Binder design against a Vibrio acyltransferase

The target is an acyltransferase from Vibrio, or possibly one domain of it.

Target sequence: MSKIKHLSELPHRILVVLSQIFPNNATGCKLRGFVYKYKLKSAGKNLQIATGVIIDNPKNLIVGDNVYIGHNSWINAIGEGIEFGDEVMLGPSVHIVSNNHGYDYERKSSRFAPGCSKKICIGSGVWVGSGAFIGNGVQVGVGSTIGANSTVVKSLPEACVAVGSPAKVIKHHEK

Starting minibinder: MDEEYEDIEDVFEILREMLDEQGMSDELREELEEAYDEFKETGDVEAGFDFLTSYIARIALALQ

Folding the sequences together gives this model.
Amino acid sequence: MSKIKHLSELPHRILVVLSQIFPNNATGCKLRGFVYKYKLKSAGKNLQIATGVIIDNPKNLIVGDNVYIGHNSWINAIGEGIEFGDEVMLGPSVHIVSNNHGYDYERKSSRFAPGCSKKICIGSGVWVGSGAFIGNGVQVGVGSTIGANSTVVKSLPEACVAVGSPAKVIKHHEK
Amino acid sequence: MDEEYEDIEDVFEILREMLDEQGMSDELREELEEAYDEFKETGDVEAGFDFLTSYIARIALALQ
């Protein structure tokens, strides 16, 4: 555990709010990355976070080196959490949530039904297209591409291209 | 090599780039460089981090 994580005097949430003022360019995204880095469970070098990003439960989020999180994305690492490999790139408005609500059959309701959490893993080199959703327990293999506005609710193999709602593999990357 | 030390050094460079991009005052740049010189001389990671978090907040407010 880094000593820096418990030496900060400035409330992290204030820094996050202020960091939204920085422009949505390389320097601004790197500064937001620094603001978040020491509150994540673990973060590599060169984390870049665009404006409008919301990270809930950051203590359960692991990111590798050279990760980019695009504008207005929502990452909720609730429960078992979320891990990104190196060079993961999220487009704008990507939503990743490591939880599901259950269903109360007697009430025909999910509102208070207990849920479960299964860890989400996004392999190194994965590109998640704008507006995609990645759900509870999904494992995305190294080097895969997820098309814009896709809904990924089942794990994907490595080096694939998946699109649609629900997302399906339409091809594999070849040399 | 100390990864935290390198992180702090990287942020000083990022802030130099931000100041240039935004045309920020010479006074803000002088303050940054004085802090960097002190950080290089002392190697004090805690002081470096504390300065940078406060400075980041100040720069953000100055951009308003």

Every structure and every verdict on binding here is computed rather than measured.

1. Good or bad for binding: E4→L + I14→S + M18→L + A57→I? Result: Bad, by a wide predicted margin. In the binder's first helix, L4 rests against target Y38 but cannot make the glutamate's hydrogen bond to target S2. Where I14 reached target T27, K30 and L31, the small S14 reaches only L31. Binder L18 keeps the methionine's partners, and I57 fills in against target L15 and L18. The losses may outweigh that gain, and the starting sequence remains the working design.

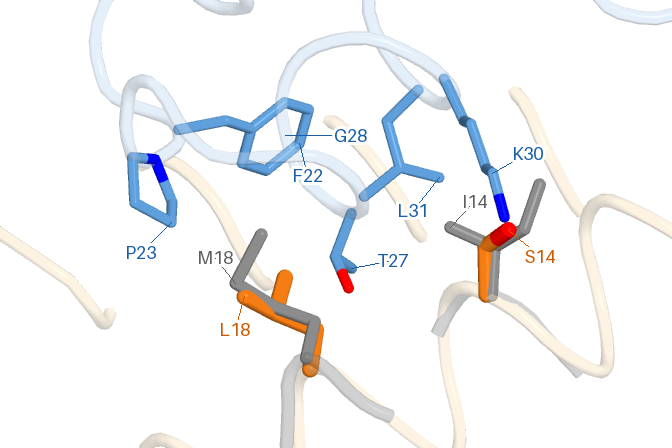
M18→L and I14→S by target F22, T27, K30 and L31, with old side chains gray, new ones orange and target residues blue. Here and below, any dashes link polar atoms that lie close in one sampled model; the text follows the consensus of the predictions, so the two can differ.

2. Is the D50→K + A60→G + L61→V + L63→W variant going to bind the target worse? Result: Yes, far worse in the prediction, with no reliable placement on the target. In the binder's third helix, A60, L61 and L63 together cover target L18, I21 and F22, while D50 is peripheral. Glycine removes a methyl group and tends to loosen helices, and tryptophan may crowd the patch, but the cause is not isolated.

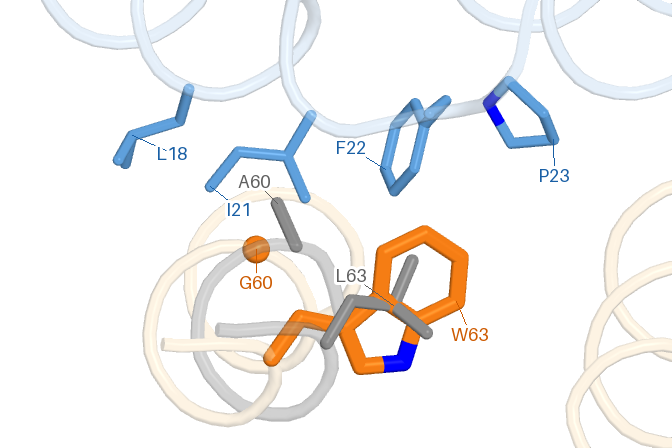
L63→W and A60→G near target L18, I21, F22 and P23.

3. Does E3→D + E17→Y + E21→L disrupt the binder's association with the target? Result: Yes, severe disruption is predicted, and the docking becomes uncertain. Binder E21 hydrogen-bonds to target N25 and T27, which a leucine side chain cannot do, so this is a plausible cost. Binder E17 also lies against T27, whereas E3 only grazes target K45.

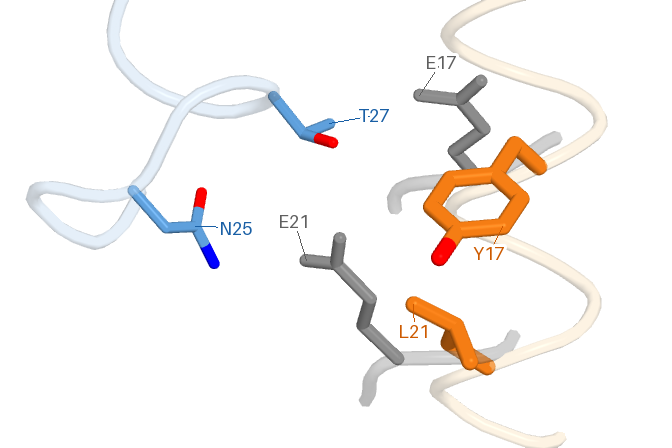
E21→L and E17→Y beside target N25 and T27.

4. Good or bad for binding: E4→K + E6→D + I14→H + L15→D? Result: Very bad, as modelled, with no trustworthy complex. Binder I14 and L15 both lean on target L31, and a charged aspartate is probably a poor fit for that oily surface. K4 also reverses the charge of the binder residue that bonds to target S2. Binder E6 had little contact to lose.

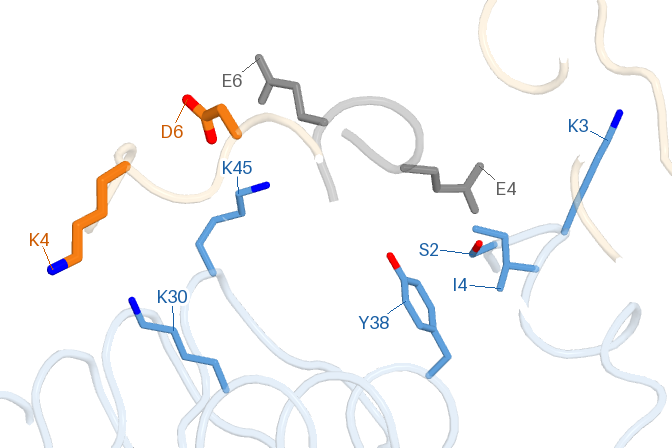
E4→K and E6→D laid onto the earlier design's pose, with target S2, I4, Y38 and K45.

5. Will the E6→F + D7→E + E17→L + E46→D variant bind worse? Result: Yes, it is predicted to be much worse, and its position is unresolved. Binder D7 forms salt bridges with target K37 and K45 and a hydrogen bond to Y38, while binder E17 and E46 touch target T27 and L7, respectively. Glutamate keeps the charge of D7, so the old contacts give no clear explanation.

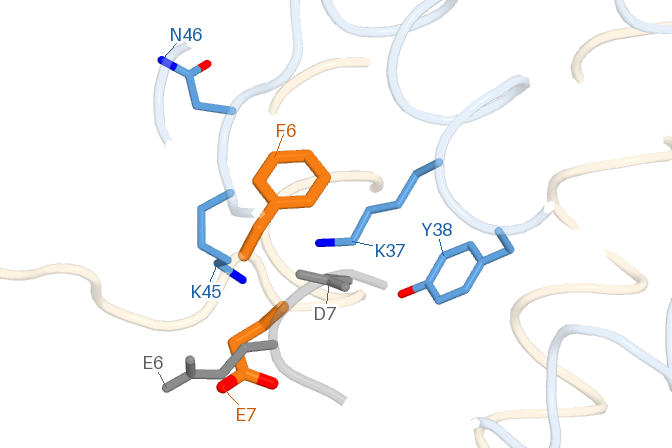
D7→E and E6→F overlaid on the earlier design's pose, near target K37, Y38 and K45.

6. Does D7→M + E17→T + E46→H disrupt association? Result: Yes, heavily, according to the prediction, which finds no dependable binding arrangement. Methionine at binder position 7 has no charge to pair with target K37 or K45. All the replacements remove acids, which may matter against this lysine-rich target.

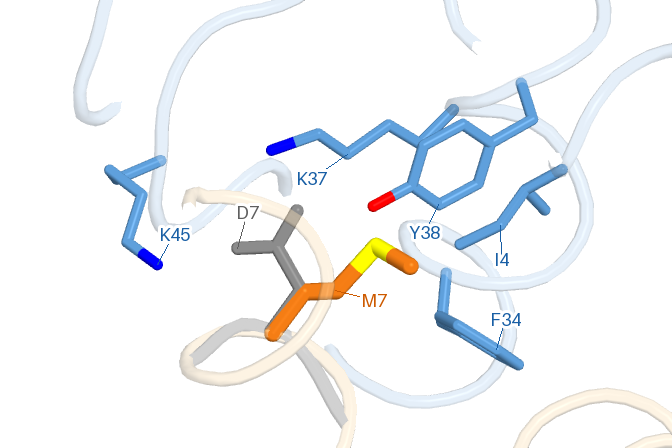
D7→M superimposed on the earlier design's pose, with target F34, K37, Y38 and K45.

7. Good or bad for binding: D10→Q + D50→E + A60→F + L63→M? Result: Bad, with a large predicted loss and no settled orientation. Neutral glutamine cannot keep the salt bridge from binder D10 to target K45. Binder A60 already sits against target L18, I21 and F22, so a phenyl ring may not fit. The milder replacements at 50 and 63 cannot be judged separately.

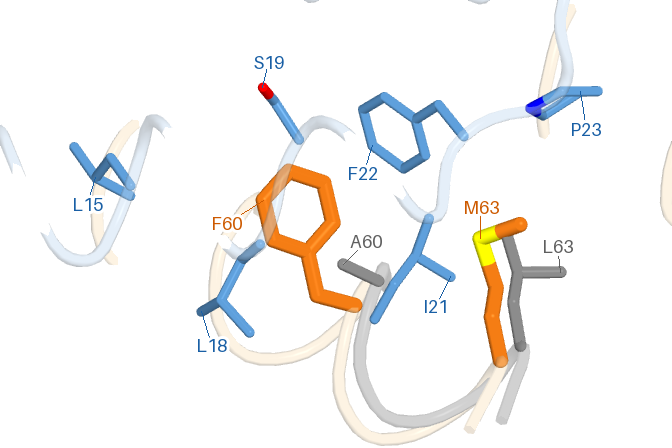
A60→F and L63→M by target L15, L18, I21 and F22.

8. Is the E4→N + E21→R + L52→W variant going to bind worse? Result: Yes, the computed binding is far worse, and the binder cannot be placed with confidence. The binder glutamates that bond to target S2 and to N25 and T27 are both replaced, and a shorter amide and a long cation may miss those partners. Tryptophan also adds bulk where binder L52 only brushed target F34.

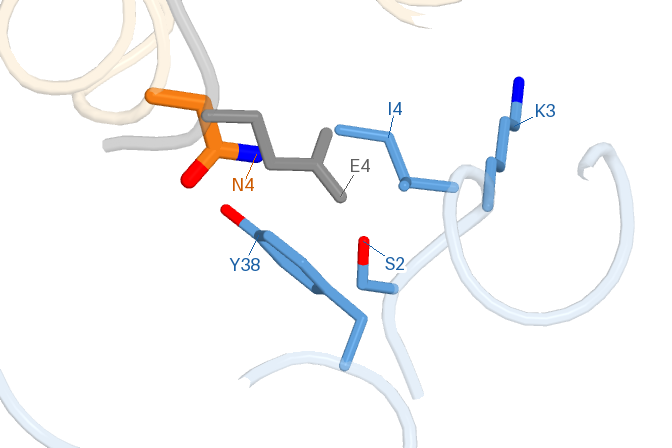
E4→N set onto the earlier design's pose, beside target S2, K3, I4 and Y38.

9. Does E4→D + D50→E + L52→K disrupt association? Result: Yes, a major disruption is expected, with no credible docked structure. Aspartate keeps the charge of binder E4 but may fall short of target S2. Binder D50 scarcely meets target L7 and S8, while K52 puts a charge near target F34 and could also unsettle the binder's own fold.

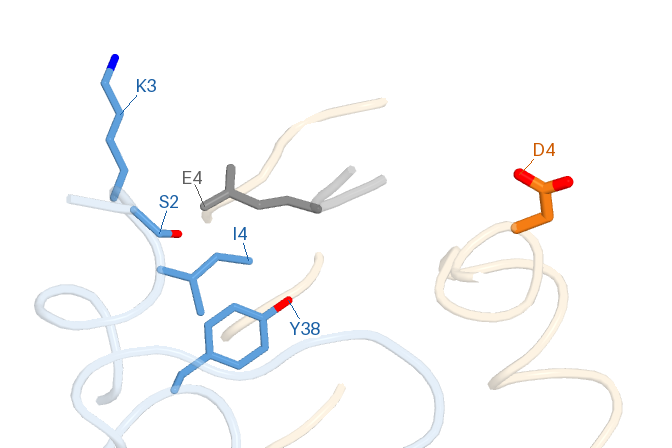
E4→D laid onto the earlier design's pose, near target S2, K3, I4 and Y38.

10. Good or bad for binding: I14→T + S54→A + Y55→F + R58→K? Result: Good, the prediction says, and this becomes the working design. Binder T14 keeps the isoleucine's contacts with target T27, K30 and L31, perhaps because threonine retains a branched shape that the serine of step 1 lacked. Binder positions 54, 55 and 58 have no stable target contact before or after, and binder D7 loses its salt bridge to target K45. The contacts do not explain the gain.

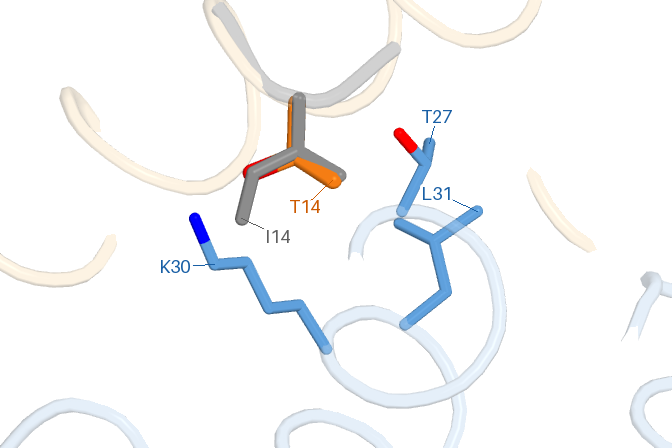
I14→T against target T27, K30 and L31.

11. Will the M18→F + T53→M + L63→M variant bind worse? Result: No, about equally in the prediction, so the working design stands. Binder F18 keeps the methionine's contacts and adds target G28. M53 trades target L15 for F34, V35 and Y38, and M63 stays on target I21 and F22. Meanwhile target I4 leaves binder E4, V45 and F49 for F51 and A54, so gains and losses may cancel.

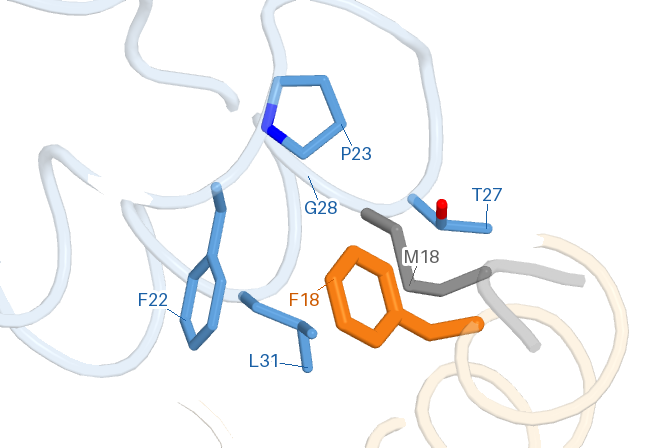
M18→F among target F22, P23, T27, G28 and L31.

12. Does I8→L + T53→M + L63→M disrupt association? Result: No, association is predicted to be promoted, and all three replacements are carried forward. Binder T53 reached only target L15, while the longer, flexible M53 holds L15 and extends to F34 and V35. Binder L8 stays against target F34, and M63 against I21 and F22. Fuller hydrophobic coverage is a likely benefit, but step 11 had both methionines without improving, so keeping M18 or adding L8 appears to matter too.

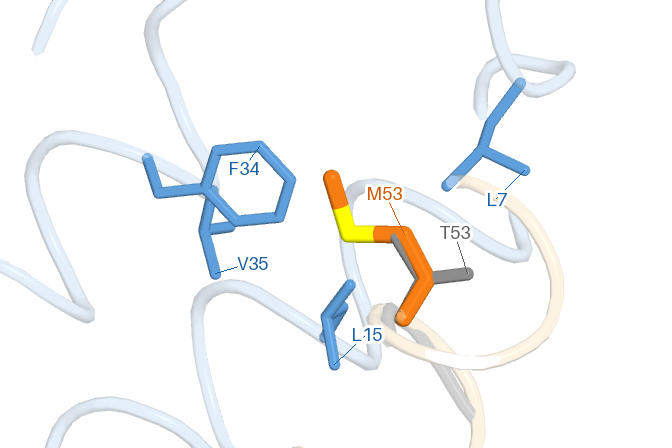
T53→M with target L7, L15, F34 and V35.

13. Good or bad for binding: E4→Q + D7→E + M53→F? Result: Bad, as computed, so the working design is kept. Binder E4 was hydrogen-bonded to target S2 and the backbone of K3, but Q4 makes no lasting contact, and binder V45 and F49 lose target I4. Binder E7 retains its bonds to target K37 and Y38 and also touches F34, while F53 exchanges target V35 for Y38. Release of the target's N-terminal loop is the likeliest cost.

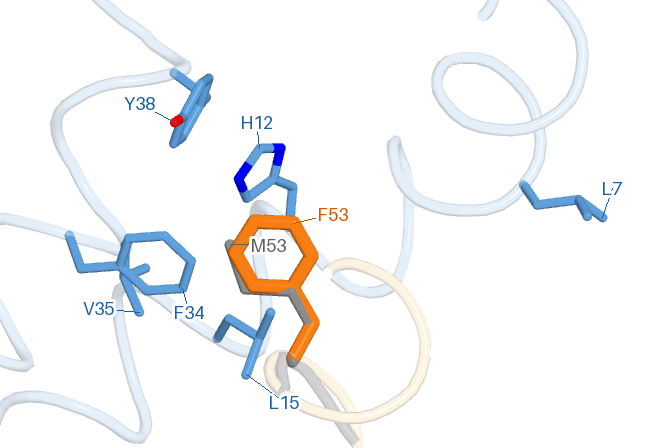
M53→F near target L15, F34, V35 and Y38.

14. Is the D2→L + E21→R + F49→L + L52→A variant going to bind worse? Result: Yes, it is predicted to be worse. Binder R21 still bonds to target T27 but no longer to N25. The smaller L49 keeps target F34 and Y38 but loses I4, and binder E4 lets go of target S2 and K3. Binder A52 still touches F34, and position 2 stays off the interface. New contacts from binder D10, E17 and A54 apparently do not compensate.

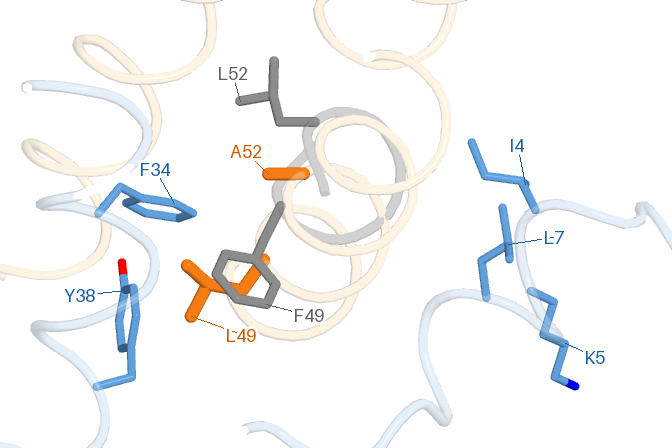
F49→L and L52→A by target I4, F34 and Y38.

15. Does E4→M + E17→F + F49→A disrupt association? Result: Yes, and the modelled loss is large. Binder M4 gives up target S2, K3 and I4 to lie against Y38. Binder F49 spanned target I4, F34 and Y38, and alanine holds none of them, while V45 also loses I4. Binder F17, like the glutamate, only skims target T27. Losing polar and hydrophobic anchors together probably outweighs a new salt bridge from binder D10 to target K30.

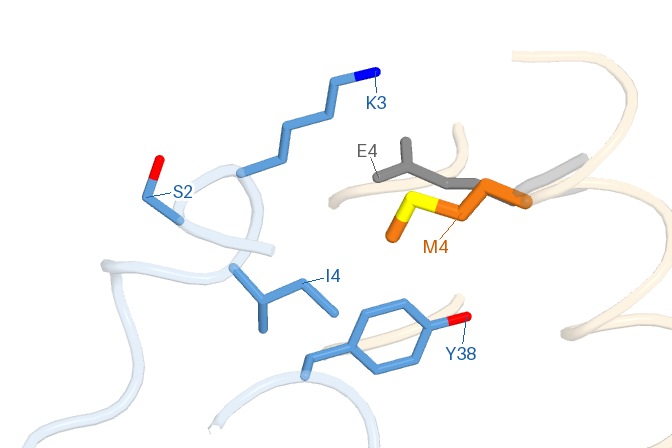
E4→M with target S2, K3, I4 and Y38.

16. Good or bad for binding: E21→K + E46→I + I59→T? Result: Bad in the prediction, and the binder shifts on the target. Binder K21 loses the hydrogen bonds to target N25 and T27, I46 leaves target K5, and the smaller, more polar T59 hardly reaches target F22. Binder E4 also releases target S2 and K3. Both ends of the interface seem to loosen, although binder D10 gains target K30 and M53 gains Y38.

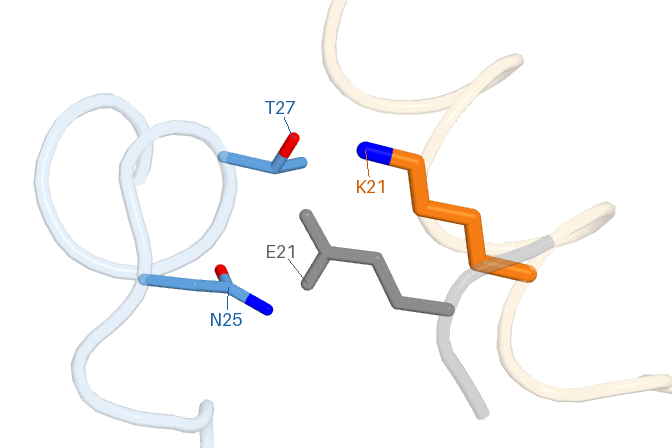
E21→K beside target N25 and T27.

17. Will the E21→K + I56→L + A57→I variant bind worse? Result: Yes, far worse, as modelled. Binder K21 loses its hold on target N25 and T27, L56 exchanges target V35 for L31, and the bulkier I57 presses on target L18. Elsewhere, binder D7 loses target Y38, M18 loses P23 and I59 loses F22. Reshaping the third helix's contact face may unseat these residues, though no single replacement can be blamed.

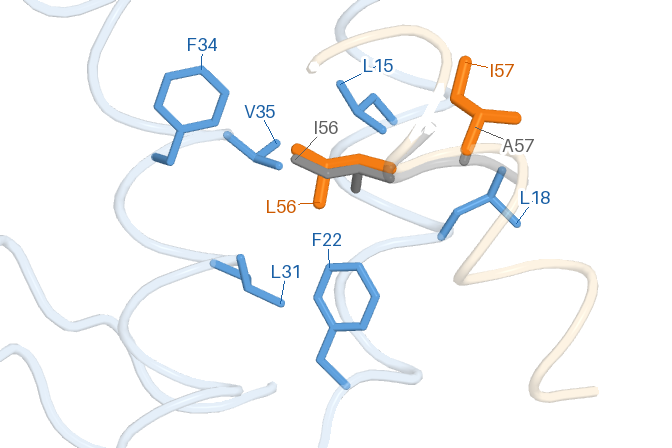
I56→L and A57→I among target L15, L18, F22, L31, F34 and V35.

The best design is the one from step 12, carrying I8→L + I14→T + T53→M + S54→A + Y55→F + R58→K + L63→M. It is predicted to bind far better than the start, with a confidently modelled interface.

Final sequence: MDEEYEDLEDVFETLREMLDEQGMSDELREELEEAYDEFKETGDVEAGFDFLMAFIAKIALAMQ

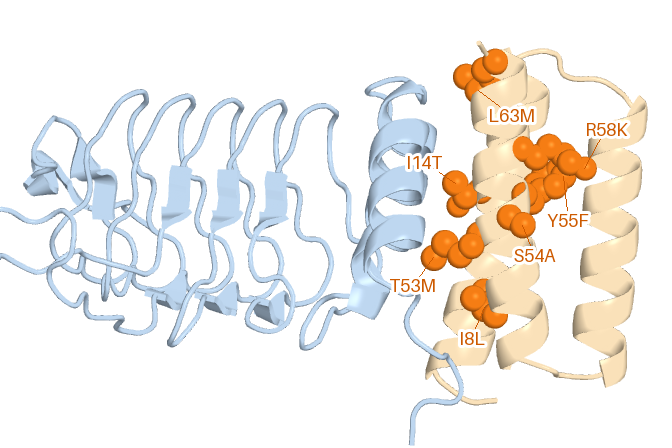
The whole final complex, with the target pale blue, the binder pale orange and side chains that differ from the start as orange spheres.

What does this target want from a binder? The predictions favor a hydrophobic face formed by the first and third helices. Binder L8, V11, F49, L52, M53 and I56 surround target F34, with aromatic F49 also reaching target I4 and Y38, and flexible M53 reaching target L15 and V35. Binder T14, L15 and M18 cover target L31, while I59, a small A60, L61 and M63 cover the patch of target L18, I21 and F22.

At the edges, the predictions favor acids on the binder: E4 for target S2 and the K3 backbone, D7 for target K37 and Y38, and E21 for target N25 and T27. Every variant that replaces one of these fares worse, even when the charge is kept. The predictions also argue against shrinking binder F49 or I59, enlarging A57 or A60, and placing charges at binder positions 15 or 52. Because replacements always come in groups, each of these preferences is an inference.